A tryptophan lies exposed on the β-sheet of CyaY, the iron-sulfur cluster assembly protein of Pseudomonas fluorescens, and its broad ring marks the middle of our site. We follow a 66-residue minibinder as it is mutated against this surface. Every structure and every change in binding here is computed, not measured.

Target sequence: MSLTEARFHDLVDATQQTLEDIFDESDLDIDLESSAGVLTVKFDNGSQVIFSRQEPLRQLWLAARSGGFHFDYDEESERWMCDKSEEQLGEMLERIVLEQADIKLEFEGL

Starting binder: NFVSKKERRDLREIAKSLAIAFKVMYGDGASEEEAARFVEEFAKERGLSEEKTRLLKKYFFYFLRQ

The binder's first helix lies across the sheet, bringing Ser17 and Leu18 against that tryptophan, target Trp61. Its second helix contributes Phe42, Glu45 and Arg46. Each candidate is made from, and compared with, the best design so far, which we call the template.

## Candidate 1: R46S

Modeling suggests that, upon R46S, the binder loses much of its affinity. In the template, Arg46 hydrogen-bonds to target Gln59 and His70 and forms a salt bridge with target Asp83. Serine has neither the reach nor the charge for this, which may explain why no reliable bound arrangement emerges.

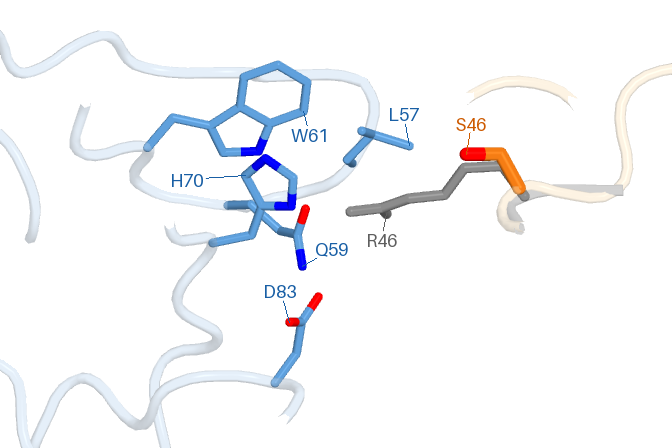
R46S laid onto the template's pose, with the old side chain gray, the new one orange, and target residues including Gln59, His70 and Asp83 blue. Throughout, dashed lines are the polar contacts of just the one model drawn; the description keeps to bonds found in a majority of the models.

## Candidate 2: V24F

The V24F variant is predicted to bind less tightly than the template. Binder Val24 rests against target Ile50, Ala63 and Ala64. Phenylalanine keeps these neighbors and adds target Gln48, while binder Ile14 picks up target Gln54. However, binder Ser17 loses its hydrogen bond to target Ser52, and binder Ile20 leaves target Ile50. The larger ring probably nudges the whole helix.

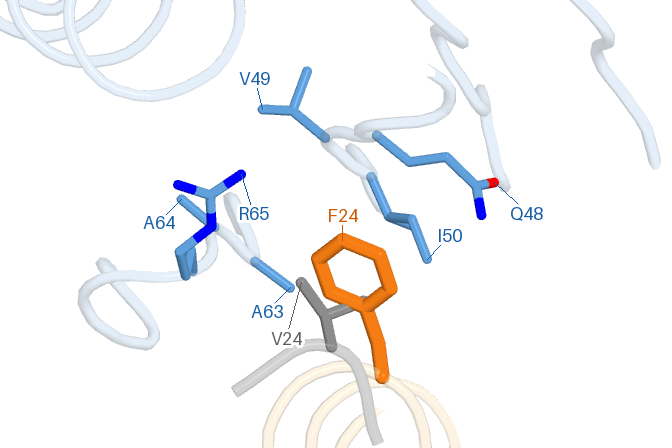
V24F beside target Gln48, Ile50, Ala63 and Ala64.

## Candidate 3: I14L

The I14L variant's predicted engagement with the target fades sharply. Ile14, on the binder's first helix, leans on target Leu57, whereas the variant cannot be placed with confidence. Leucine is the same size but branches farther from the backbone, so shape seems to matter here beyond hydrophobicity.

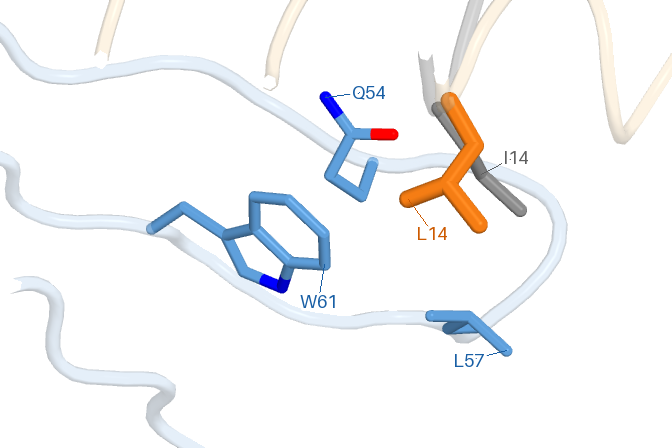
I14L near target Gln54, Leu57 and Trp61.

## Candidate 4: E45W

Following E45W, computed affinity decreases greatly. Binder Glu45 forms a salt bridge with target Lys84, which a bulky, neutral indole cannot reproduce. The variant has no dependable modeled complex, so the lost charge pair is a plausible cause only.

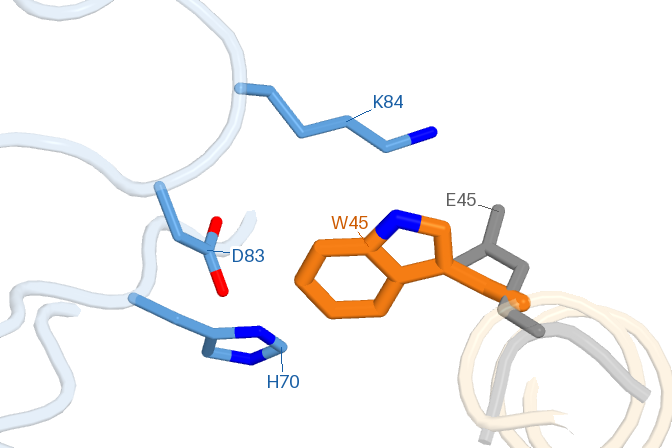
E45W with target His70, Asp83 and Lys84.

## Candidate 5: E13S+S17L

With E13S+S17L, modeling suggests a large loss of affinity. Binder Glu13 has a backbone hydrogen bond with target Gln54, and binder Ser17 hydrogen-bonds to target Ser52 and Gln54 while touching Trp61. Leucine may be too large where the helix runs so close to the sheet, but the variant's placement is uncertain and the two mutations cannot be separated.

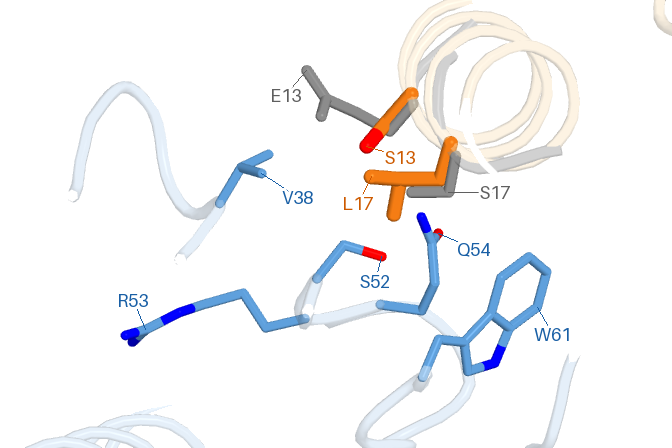
E13S+S17L laid onto the template's pose, near target Ser52, Gln54 and Trp61.

## Candidate 6: S17V+L18F

The S17V+L18F variant is expected to bind far less tightly than the template. Both original binder residues touch target Trp61, and both replacements add bulk. Crowding over the ring could explain why no convincing complex is found, though either mutation might be responsible.

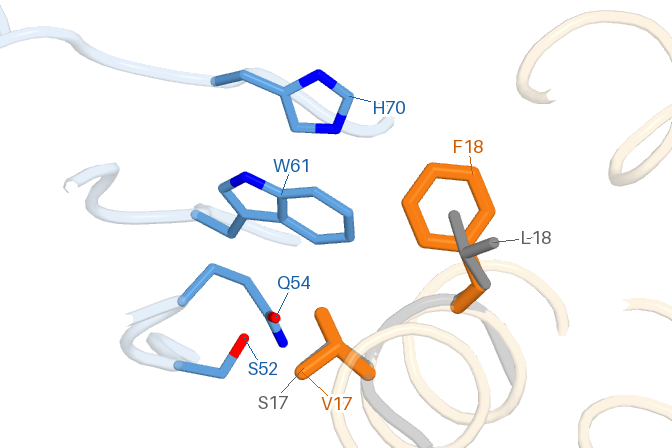
S17V+L18F laid onto the template's pose, near target Ser52, Gln54, Trp61 and His70.

## Candidate 7: D10P

With D10P, modeled engagement falls steeply. Binder Asp10 sits against target Pro56, and the variant's own contacts are unresolved. Proline lacks the amide hydrogen that helical hydrogen bonding uses, so it may distort the first helix.

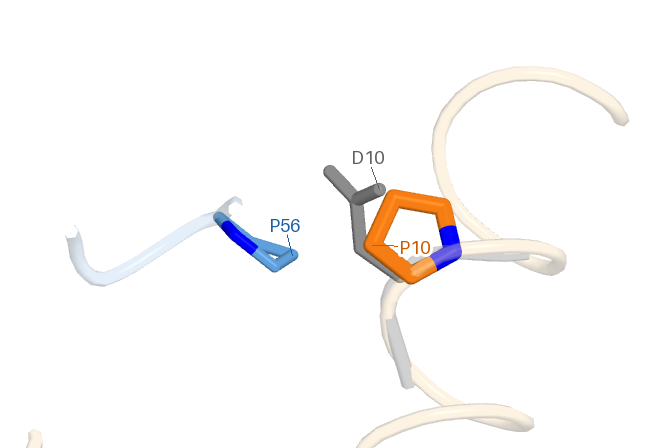
D10P next to target Pro56.

## Candidate 8: E45L

Predicted affinity following E45L drops far below the template's. Leucine suits a helix and is much smaller than tryptophan, yet it too yields no trustworthy binding geometry. This points to the lost salt bridge with target Lys84, more than to bulk.

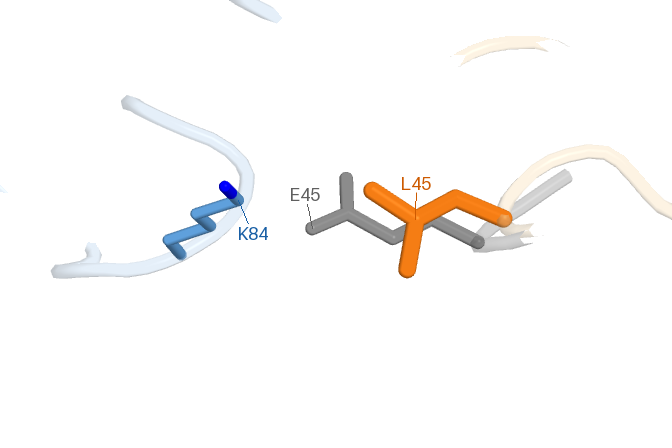
E45L next to target Lys84.

## Candidate 9: I14S+R46H

Modeling indicates that I14S+R46H costs the binder much of its affinity. Serine removes most of the hydrocarbon that meets target Leu57, and histidine, short and mostly neutral, is a poor substitute for arginine opposite target Asp83. The complex is poorly defined, and either change could account for that.

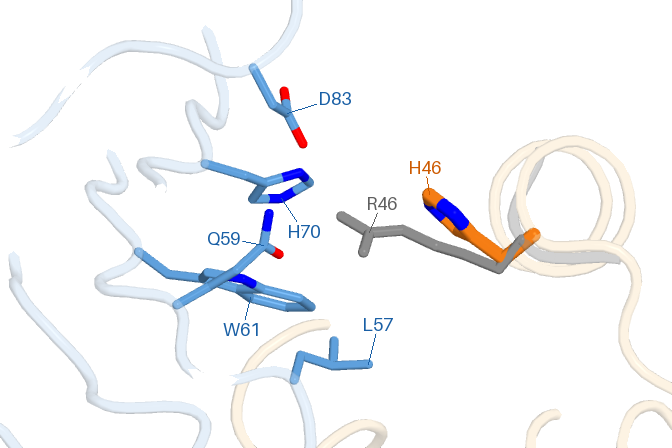
R46H from this pair, laid onto the template's pose near target Gln59, His70 and Asp83.

## Candidate 10: R46F

Taken alone, R46F is predicted to make binding far weaker. Phenylalanine offers bulk, but no charge for target Asp83 and no hydrogen-bond donors for target Gln59 or His70. Again no clear binding mode appears, suggesting that size cannot stand in for arginine's guanidinium group.

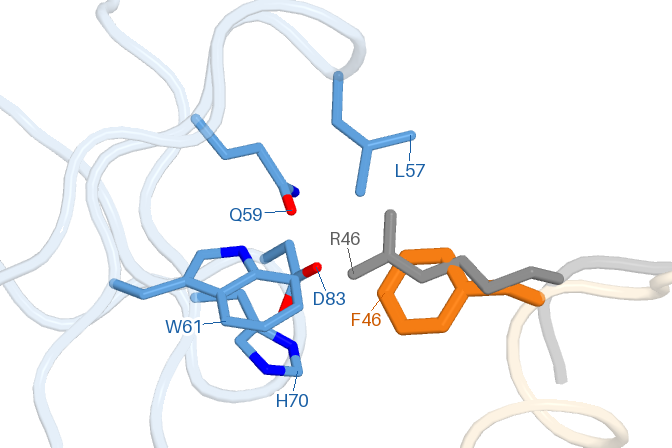
R46F among target Gln59, Trp61, His70 and Asp83.

## Candidate 11: E13Q+K58E

The E13Q+K58E variant's predicted engagement intensifies. Binder Gln13 keeps the backbone hydrogen bond with target Gln54, adds one to the backbone of target Arg53, and settles against target Pro56. Unlike glutamate, glutamine has a side chain that can donate to a carbonyl, which may help.

Position 58, on the binder's third helix, has no lasting target contact as either lysine or glutamate. Its charge reversal could still act indirectly, so neither mutation gets sole credit. Both enter the template.

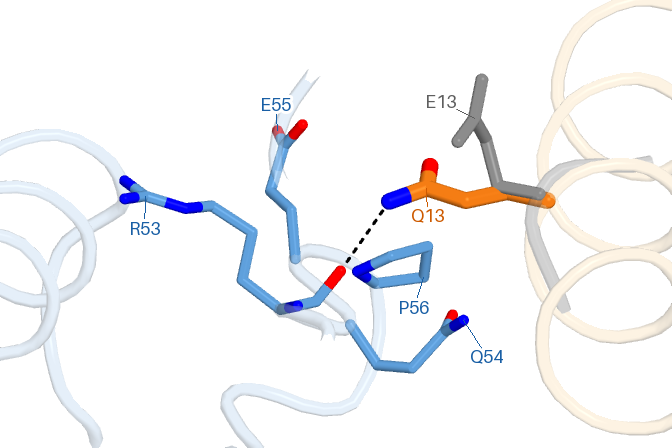
E13Q from this pair, with target Arg53, Gln54 and Pro56.

## Candidate 12: V24E

Following V24E, computed affinity decreases relative to the new template. Binder Glu24 touches target Ile50 and Gln48 and hydrogen-bonds to the latter, but gives up valine's contacts with target Ala63 and Ala64. The new bond apparently does not repay the lost packing and the cost of placing a charge on a nonpolar patch.

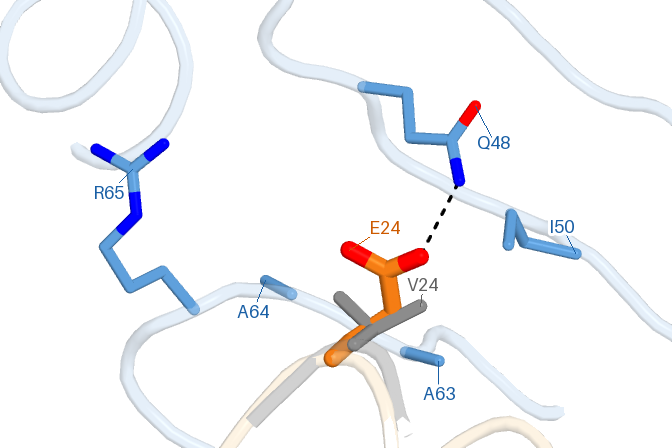
V24E beside target Gln48, Ile50, Ala63 and Ala64.

## Candidate 13: A21G

Modeling suggests that the binder loses affinity upon A21G. Alanine and glycine at this first-helix position both only graze target Ala63, and binder Met25 even gains a contact with target Gly68. The contacts do not explain the loss, although glycine's lower helix propensity might.

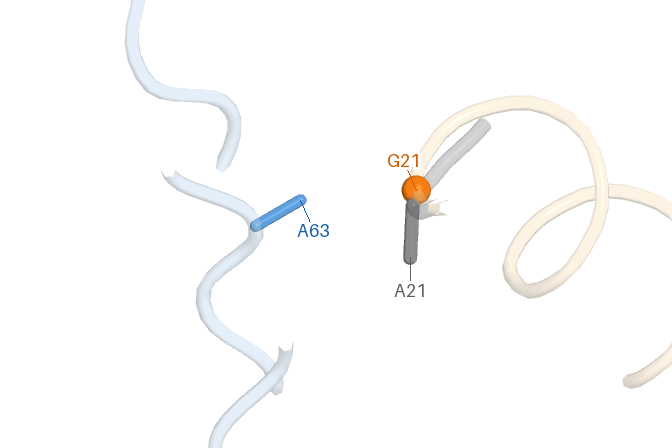
A21G opposite target Ala63.

## Candidate 14: I20F+E45S

The I20F+E45S variant is expected to bind much less tightly than the template. Binder Ile20 lies against target Ile50, where a phenyl ring may fit poorly, and serine at binder position 45 cannot form the salt bridge to target Lys84. No reliable complex is available to inspect. Given the earlier results at position 45, we cannot conclude that Phe20 is itself harmful.

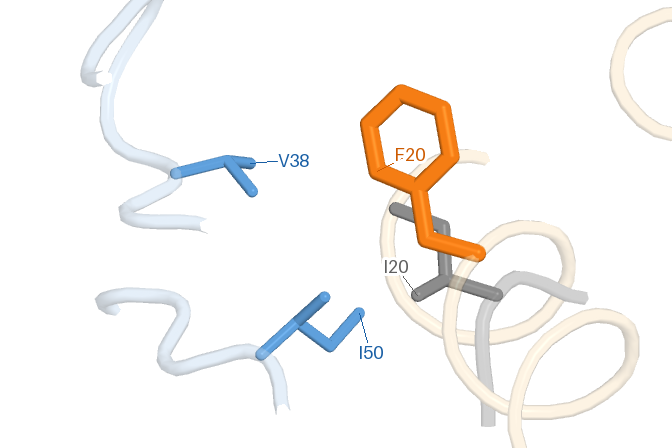
I20F from this pair, with target Val38 and Ile50.

## Candidate 15: E45D

The E45D variant's predicted engagement remains about steady. Aspartate is a methylene shorter than glutamate but preserves the salt bridge to target Lys84. Set beside the neutral replacements, this suggests that charge matters more than exact length. The template keeps Glu45.

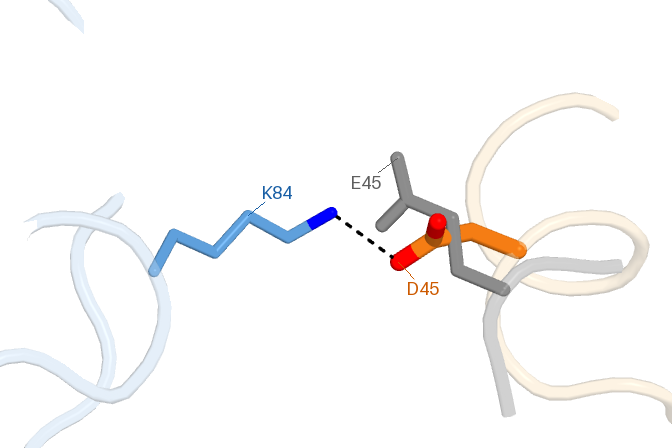
E45D next to target Lys84.

## Candidate 16: A21E

Computed affinity increases following A21E. Where alanine only brushes target Ala63, binder Glu21 lies against target Trp61, Ala63 and Gly68 and hydrogen-bonds to His70. Its methylenes seem to fill unused space while its carboxylate finds a polar partner. Compare binder position 24, where glutamate sacrifices existing packing. A21E joins the template.

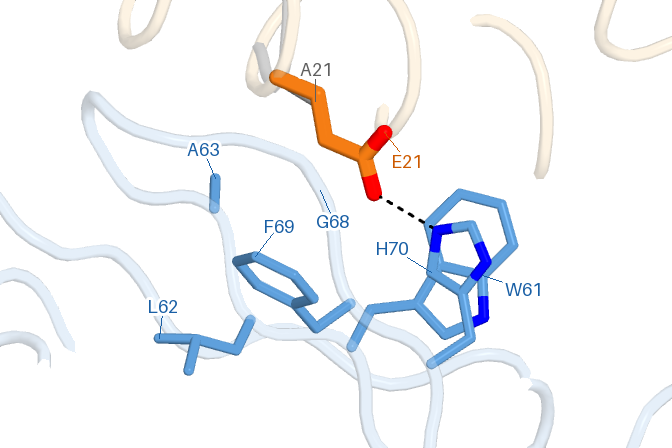
A21E among target Trp61, Ala63, Gly68 and His70.

## Candidate 17: S17G

Modeling suggests that, upon S17G, the binder gains a great deal of affinity. Serine's hydrogen bonds to target Ser52 and Gln54 and its packing against Trp61 give way to glancing contact, so the contacts alone do not explain the gain. Perhaps removing the side chain lets the helix seat more comfortably on the sheet, which would also fit the predicted losses in the pairs carrying leucine or valine here. S17G is carried forward.

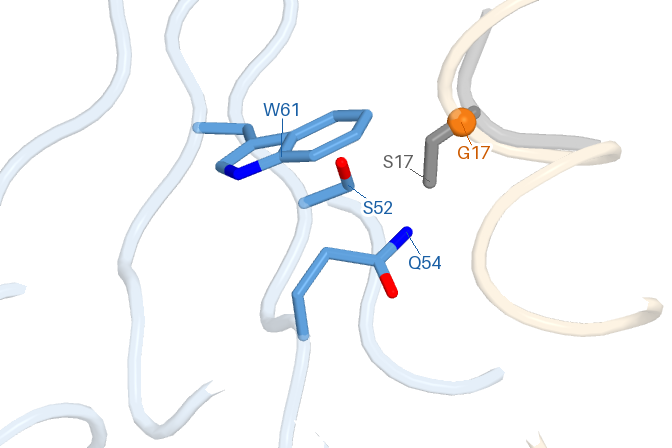
S17G opposite target Ser52, Gln54 and Trp61.

## What the target asks of a binder

The best design overall carries E13Q+S17G+A21E+K58E. It is predicted to bind far better than the starting binder, and its interface is modeled with confidence.

Final binder: NFVSKKERRDLRQIAKGLAIEFKVMYGDGASEEEAARFVEEFAKERGLSEEKTRLLKEYFFYFLRQ

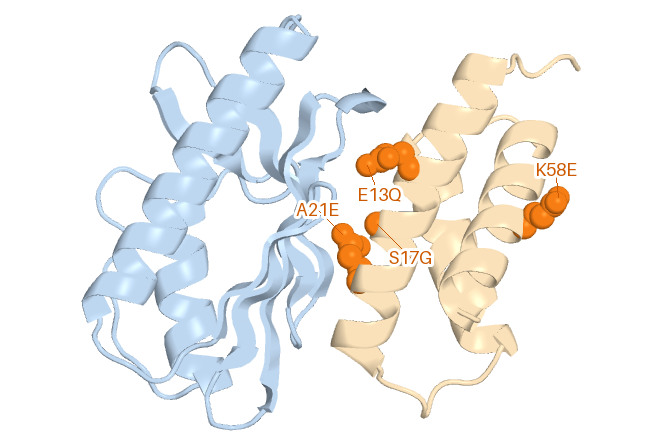
The final complex, with the target pale blue, the binder pale orange, and the side chains that differ from the start as orange spheres.

The predictions favor covering target Trp61 with binder Leu18, Phe42 and Glu21, the last also hydrogen-bonding to target His70, while glycine occupies position 17. On either side they favor β-branched hydrophobic residues: binder Ile14 against target Leu57, and binder Val24 against target Ile50, Ala63 and Ala64. Binder Asp10, Ile20 and Met25 extend the packing, though their ideal side chains, like those at 18 and 42, remain open.

Among polar contacts, the predictions favor an acid at binder position 45 for target Lys84, and arginine at 46 for target Asp83 and Gln59. Binder Gln13, which reaches the target backbone, is supported only together with Glu58. They disfavor neutral replacements at binder positions 45 and 46, proline at 10, leucine at 14, glycine at 21, phenylalanine or glutamate at 24, and probably added bulk at 17.